# Side-chain changes in a minibinder against a peptidoglycan binding-like domain protein

The target was a peptidoglycan binding-like domain-containing protein from Eubacteriales. Its site was largely helical, comprising the stretch from Val103 to Arg117, residues around Ser88 and Tyr166, and a loop from Asp126 to Gly129. Two helices of a 65-residue minibinder lay across this surface.

Target sequence: MIRSQLHLIGQPVRSLQTMLRTISFAYPFLPRLTPDGIFGERTLEAVMLFQREFFPPVTGQVNQATWDAIVSLYHQVVSRLTPLPTRSFPSPEFSVAPGEASVHLNLVQSMFCGLSRVLNGVETCDVSGVNNAATEHNIKWIQHLNHRPETGTLDQESWNTLSRLYTMFVTSAQSPWTTRPELFMP

Starting binder: SEYAYNQALKGQLEFIIDSMQIVEKPYVDLLYKAFQRILAAVTDPDIREEMTRRVNKKVKEVLSQ

Folding the sequences together gives this model.
Amino acid sequence: MIRSQLHLIGQPVRSLQTMLRTISFAYPFLPRLTPDGIFGERTLEAVMLFQREFFPPVTGQVNQATWDAIVSLYHQVVSRLTPLPTRSFPSPEFSVAPGEASVHLNLVQSMFCGLSRVLNGVETCDVSGVNNAATEHNIKWIQHLNHRPETGTLDQESWNTLSRLYTMFVTSAQSPWTTRPELFMP
Amino acid sequence: SEYAYNQALKGQLEFIIDSMQIVEKPYVDLLYKAFQRILAAVTDPDIREEMTRRVNKKVKEVLSQ
Repeated sequence: MIRSQLHLIGQPVRSLQTMLRTISFAYPFLPRLTPDGIFGERTLEAVMLFQREFFPPVTGQVNQATWDAIVSLYHQVVSRLTPLPTRSFPSPEFSVAPGEASVHLNLVQSMFCGLSRVLNGVETCDVSGVNNAATEHNIKWIQHLNHRPETGTLDQESWNTLSRLYTMFVTSAQSPWTTRPELFMP
Repeated sequence: SEYAYNQALKGQLEFIIDSMQIVEKPYVDLLYKAFQRILAAVTDPDIREEMTRRVNKKVKEVLSQ
């Protein structure tokens, strides 16, 4: 009883907003939410638009069935936006901490530079091969999107997320709304 | 291993080449800079030669548009 009331309303709302924001990268009719943990008019709009398009009826309420449908589409979007497994990153244990240099940062920095033109949270950065302040900032931005600790350390998960975002926003000539979903499937 | 290292870098170089076809011309210069820095770290001379030929062909194609 008490434990069910310990559910922090800000945590579920922040998770909802993050999932809907991620879905909006593939389905741009959804508003691009800020995951602030406040269920406001933009979040209500996003829930209603999700229900209209994917899971009628439109209630504006996130019951268990609507929550599960959002989670399901979120996982499908993440899976479809994942580039083919790249053997390009050295290993799951490899990382590049802030201030370190690595050959693997050159591609990362070029992708961030491309993203900085279309995503407000991304700083432009030089292709330097060093995890400098701008690169560290941008990696933290990726980590924030993934609900991970904002270490600024390049790792497999940040590499994979960055590659998906780059493919989605820089190399796709079409908005996610006009992109056929089957093009993101293997 | 040295083979796995070179294969990972080759994969990055190939991804860059594919991106050059799609991106706006100002980004091609940034991608080329990244390509050259990665290529310099490749230790397999056959990969270096192959990737050099492919990038030069791709850049010529993109700039002729």

All structures and binding outcomes here are in silico predictions from a model of the interface, not measurements. Each variant was made from, and compared with, the best design up to that point, called the working design. Changes always refer to binder residues.

## A8E

A8E, in the first helix, lowered computed binding. Ala8 had rested against the target's Ser88. Glutamate also reached Pro90 and hydrogen-bonded to His104, but the binder's Gln12 lost its own bond to that histidine. The new bond may simply have displaced a more useful one.

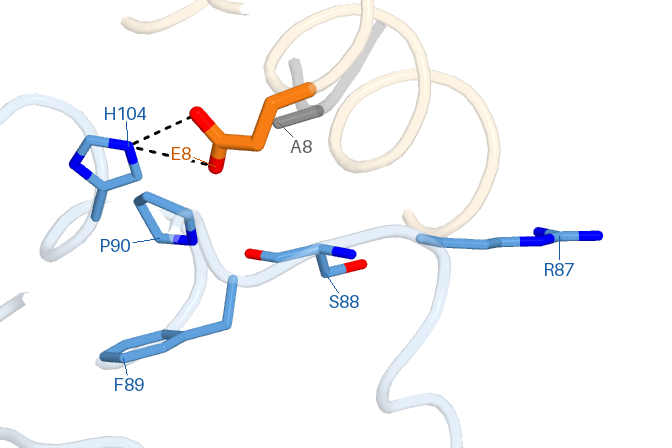
The A8E change beside Ser88, Pro90 and His104, with the old side chain gray, the new one orange and target residues blue. Each close-up shows one of several predicted models, with close polar atoms joined by dashes; the text counts only contacts that most of the models share.

## A8T/Q12L

With A8T/Q12L, both in the first helix, the modelled interface deteriorated severely, and no reliable placement was found. Gln12 had hydrogen-bonded to the target's Ser88 backbone and His104 while lying against Leu107 and Trp159. Leucine cannot make those bonds, a plausible cause, although Thr8 may have contributed.

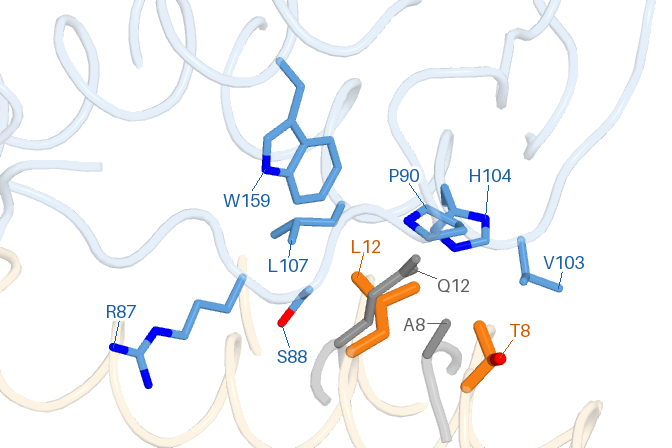
A8T/Q12L near the target's Ser88, His104, Leu107 and Trp159.

## R37Y/I38K

R37Y/I38K, in the second helix, gave a far poorer predicted binder, docked differently. Arg37 had hydrogen-bonded to the target's Asn106 and Ser128 backbone, whereas tyrosine found no stable partner. Lysine only grazed Val103 and Asn106, which Ile38 had covered. Either the lost bonds or a charge beside valine could have been responsible.

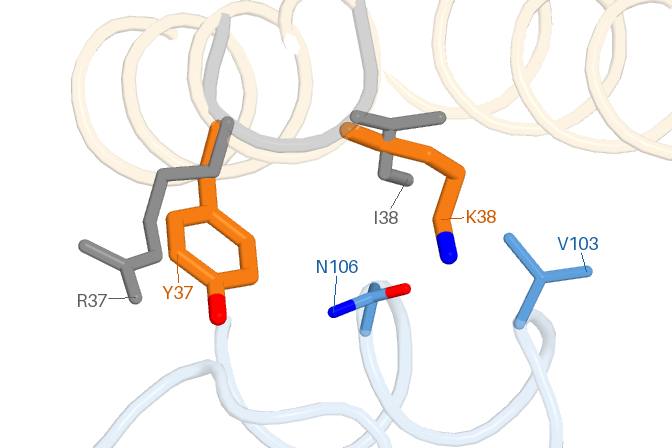
R37Y/I38K near Val103 and Asn106, with the old binder laid onto the new pose.

## I38L

I38L was computed to be unfavorable. Leucine kept the contact with the target's Val103 but not with Asn106, and the binder's Leu9 came away from Val103. Since the two isomers are similarly hydrophobic, shape probably mattered here.

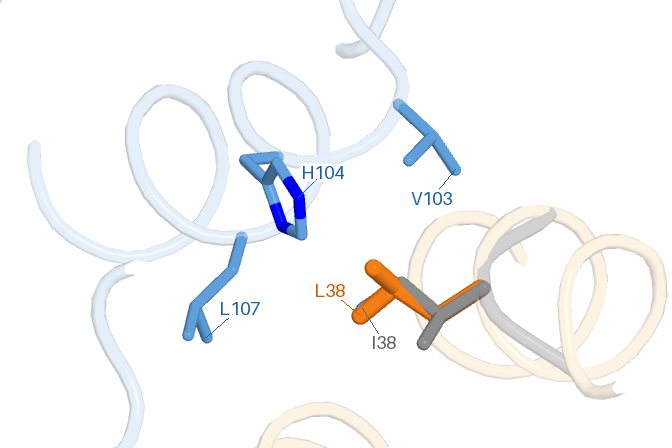
I38L near Val103, His104 and Leu107, with the old binder laid onto the new pose.

## R37V

Computed binding went down with R37V. Valine still touched the target's Asn106 but could form neither of arginine's hydrogen bonds. The binder shifted, gaining contacts with Thr82, Val170 and Thr171 while losing its Ala8 contact with Ser88 and its Glu24 salt bridge to Arg117. A polar side chain at position 37 apparently helped hold it in register.

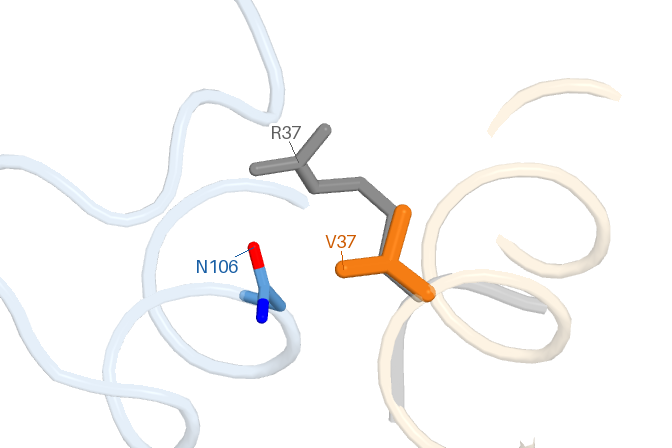
R37V beside Asn106, with the old binder laid onto the new pose.

## Q12H

Q12H was predicted to be harmful. Histidine preserved the hydrogen bond to the target's His104 and the contacts with Leu107 and Trp159, but touched Ser88 without bonding to its backbone. Glutamine's flexible amide, which can both donate and accept, seemed better able to bridge the two partners.

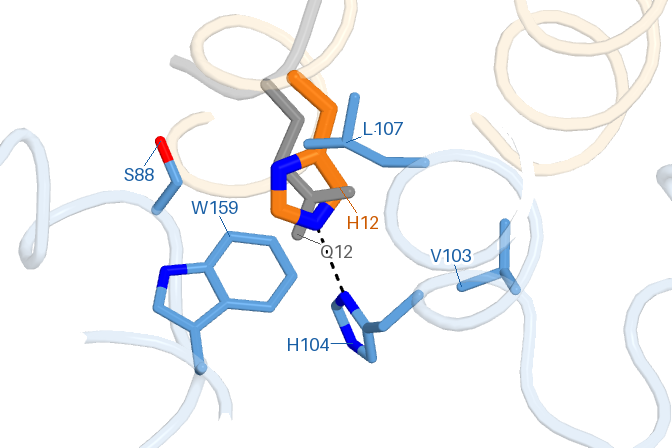
Q12H among Ser88, His104, Leu107 and Trp159.

## I22T/R37H

I22T/R37H left computed binding about level. At the end of the first helix, Thr22 met the target's Gln174 instead of Thr171. His37 gave up the bond to Ser128 and touched Val127, but unlike valine or tyrosine it kept a hydrogen bond to Asn106. That may be the more important bond, though the two changes could have offset each other.

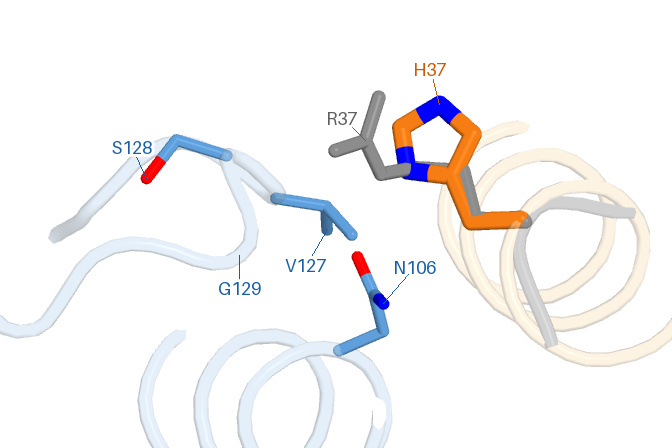
R37H beside Asn106, Val127 and Ser128.

## I22V/A34F

I22V/A34F was computed to be strongly unfavorable, leaving the binder's position uncertain. Ile22 had touched the target's Thr171, and Ala34, in the second helix, had sat against Asn106 and Val127. A phenyl ring probably could not fit where a methyl group had, but neither change was tested alone.

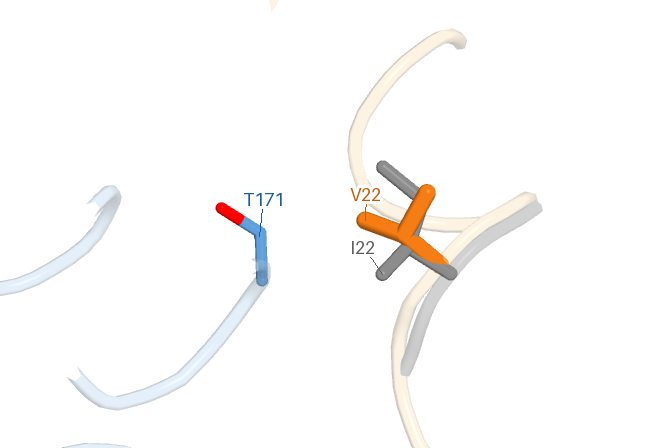
I22V near Thr171, with the variant laid onto the earlier design's pose.

## Y27F/I38V

Y27F/I38V was predicted to be harmless but no better, and was set aside. Early in the second helix, Phe27 kept tyrosine's contacts with the target's Cys113 and Gly114 and exchanged Arg117 for Tyr166. Val38 touched only Val103, as leucine had, so losing Asn106 was not always costly. Valine's isoleucine-like branching may have helped, or Phe27 may have compensated.

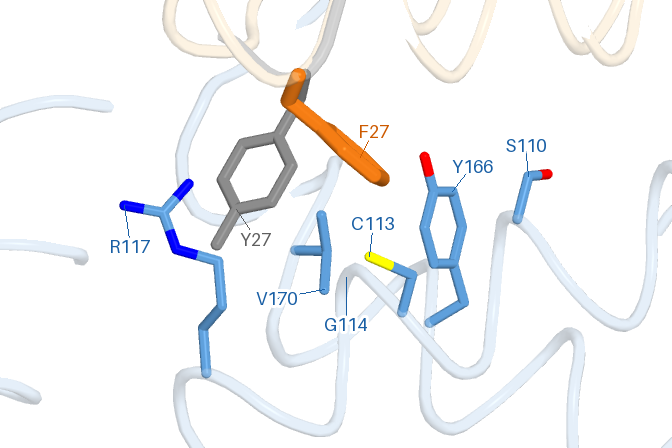
Y27F near Cys113, Gly114, Arg117 and Tyr166, with the old binder laid onto the new pose.

## Q12G

Computed binding fell sharply with Q12G. Glycine made neither of glutamine's hydrogen bonds and scarcely reached the target's Ser88 and Leu107, while the binder's Ala8 also lost Ser88. Removing the side chain presumably left a gap, and glycine may also have loosened the helix.

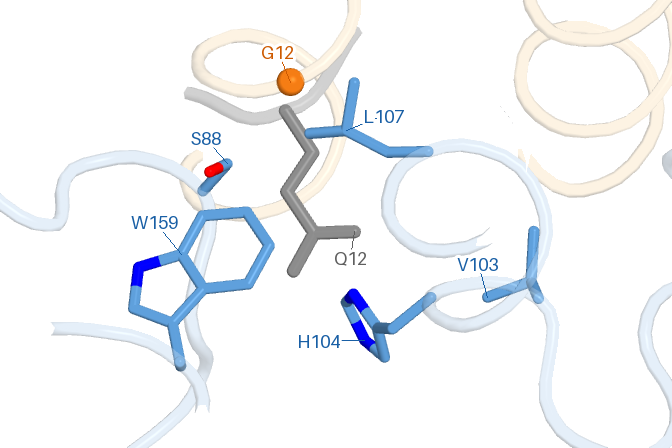
Q12G among Ser88, His104, Leu107 and Trp159.

## A41L

A41L, further along the second helix, produced a much poorer predicted binder with no dependable docking. Ala41 had lain against the target's Val103. Leucine would suit that neighbor chemically, so lack of room was the likelier problem.

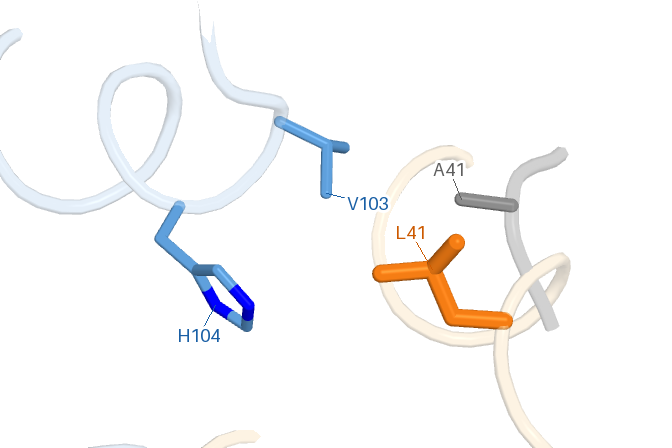
A41L near Val103 and His104.

## I22H

The modelled interface improved with I22H, which entered the working design. Histidine touched the target's Thr171 just as isoleucine had. A polar ring may suit a threonine neighbor, but the contacts at this position did not explain the gain.

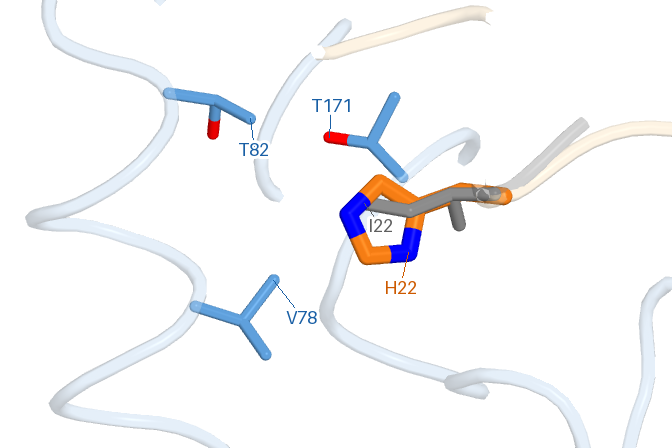
I22H near Val78, Thr82 and Thr171, with the old binder laid onto the new pose.

## A8K/Y27L

Computed binding went up with A8K/Y27L, and both changes joined His22 in the working design. Lys8 kept the contact with the target's Ser88, reached Pro90 and hydrogen-bonded to the Arg87 backbone. Unlike glutamate, it left Gln12 bonded to His104.

Tyr27 had by then been hydrogen-bonding to the target's Ser110 backbone and Tyr166, as well as touching Cys113, Gly114 and Arg117. Leucine retained only Gly114. The contacts made lysine the more obvious contributor, but the two effects were not separated.

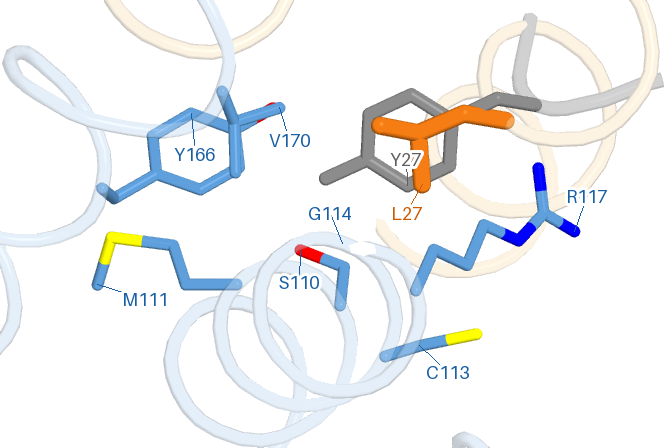
Y27L near Ser110, Cys113, Gly114, Arg117 and Tyr166.

## H22Q/L30Y

H22Q/L30Y made little difference to predicted binding and was not retained. Gln22 still met the target's Thr171, and Tyr30, in the second helix, met Cys113 as leucine had. The binder's Leu27 gained a contact with Arg117, and Arg37 one with Val127, without evident benefit. Both changed positions appeared to allow some latitude.

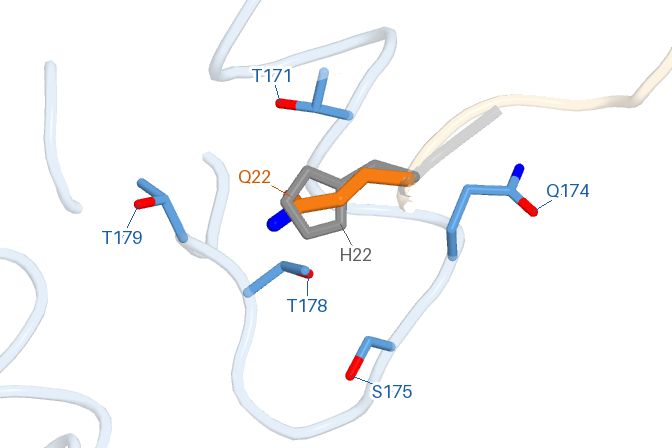
H22Q near Thr171, Gln174 and Ser175.

## L31W

L31W, in the second helix, was predicted to be very harmful. Tryptophan pressed against the target's Ser110 and Tyr166, which leucine had only brushed. Despite some gains elsewhere, the binder's Ser19 lost Tyr166, Leu27 lost Gly114, and Arg37 lost its hydrogen bond to Asn106. The bulky ring probably pried its neighbors away from the target.

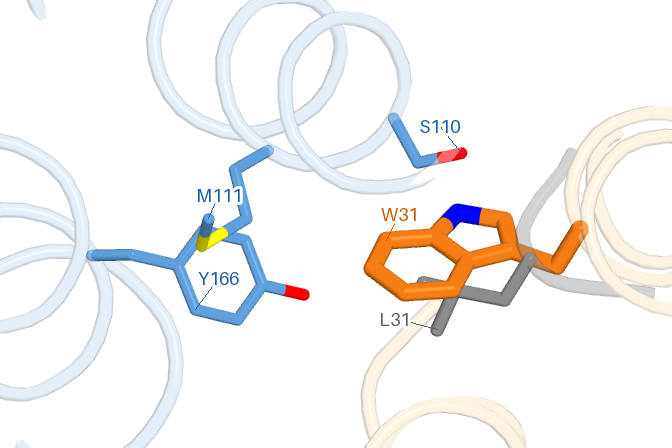
L31W beside Ser110, Met111 and Tyr166.

## Q12K

The modelled interface deteriorated greatly with Q12K, and the complex could not be placed with confidence. Lysine cannot accept hydrogen bonds, and it would bring a charge against the target's Leu107 and Trp159. Either feature could have made it a poor substitute for the neutral amide.

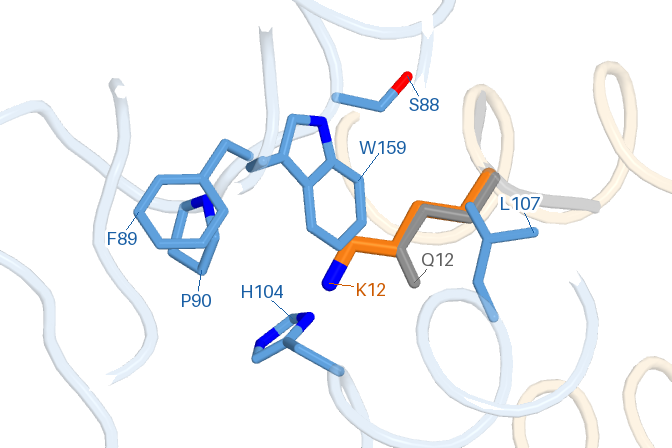
Q12K near Ser88, His104, Leu107 and Trp159, with the variant laid onto the earlier design's pose.

## I38E

I38E cut computed binding steeply. Glutamate left the target's Val103 and kept only a faint contact with Asn106. The binder shifted, bringing Gln12 and Phe15 onto Val103 and breaking the backbone hydrogen bonds from Lys8 to Arg87 and from Gln12 to Ser88. A carboxylate was presumably ill suited to covering a nonpolar patch.

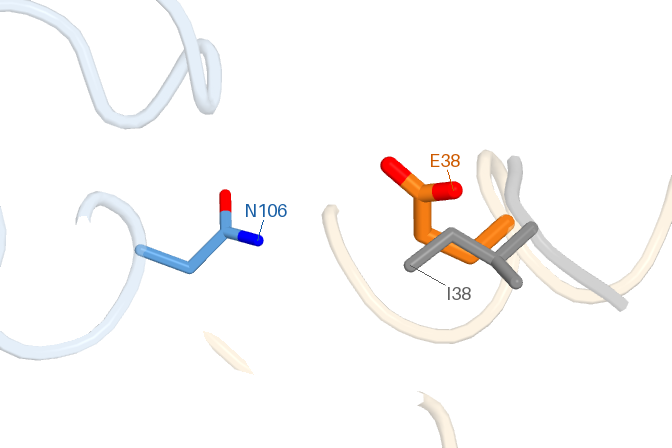
I38E near Asn106, with the old binder laid onto the new pose.

## Q12K/H22I

Q12K/H22I gave a far poorer predicted binder, again without a trustworthy arrangement. Restoring isoleucine near the target's Thr171 did not rescue Lys12, which had been enough by itself to produce such a result.

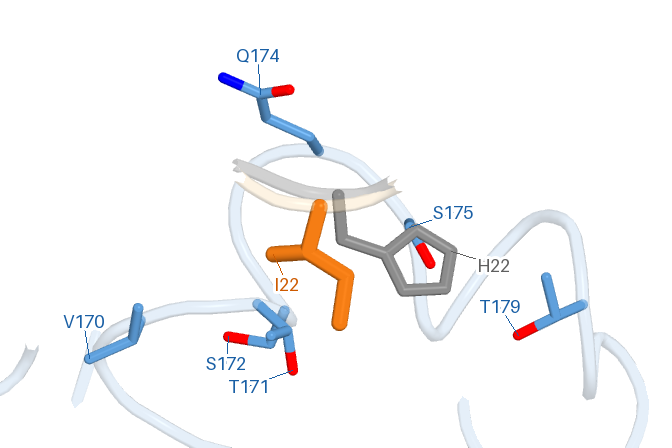
H22I near Val170, Thr171 and Gln174, with the variant laid onto the earlier design's pose.

## The final design and the target's preferences

The best design combined A8K/I22H/Y27L. It was a far better predicted binder than the starting design, with a confidently modelled interface.

Final binder: SEYAYNQKLKGQLEFIIDSMQHVEKPLVDLLYKAFQRILAAVTDPDIREEMTRRVNKKVKEVLSQ

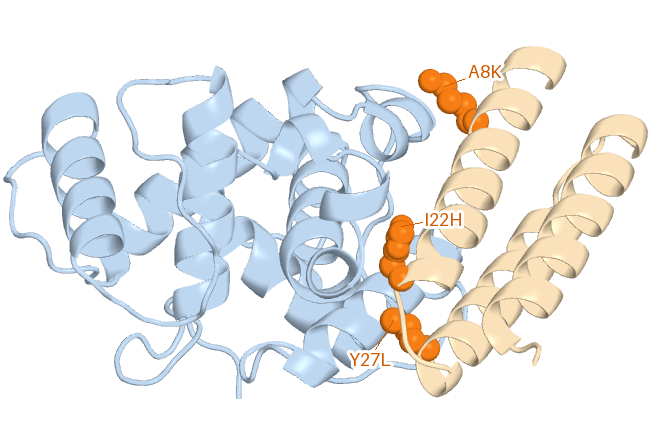
The final complex, with the target pale blue, the binder pale orange and side chains that differ from the start as orange spheres.

In the first helix, the predictions favored glutamine at position 12, bridging the target's Ser88 backbone and His104, and every replacement fared worse. Lysine at position 8, bonded to the Arg87 backbone, and leucine at 27 were favorable as a pair, and histidine was preferred to isoleucine at 22. The binder's Phe15 and Ile16 covered the nonpolar surface around Leu107 but were never varied, nor was Lys33, which formed a salt bridge with Asp126.

In the second helix, the predictions favored a side chain at 37 that could hydrogen-bond to the target's Asn106, and isoleucine, or possibly valine, at 38 against Val103. Alanine suited 41 and probably 34, while 27 and 30 appeared more permissive. The features computed to be worth avoiding were added bulk at 31, 41 and probably 34, charge at 12 or 38, and a residue at 8 that competed with Gln12 for the target's His104.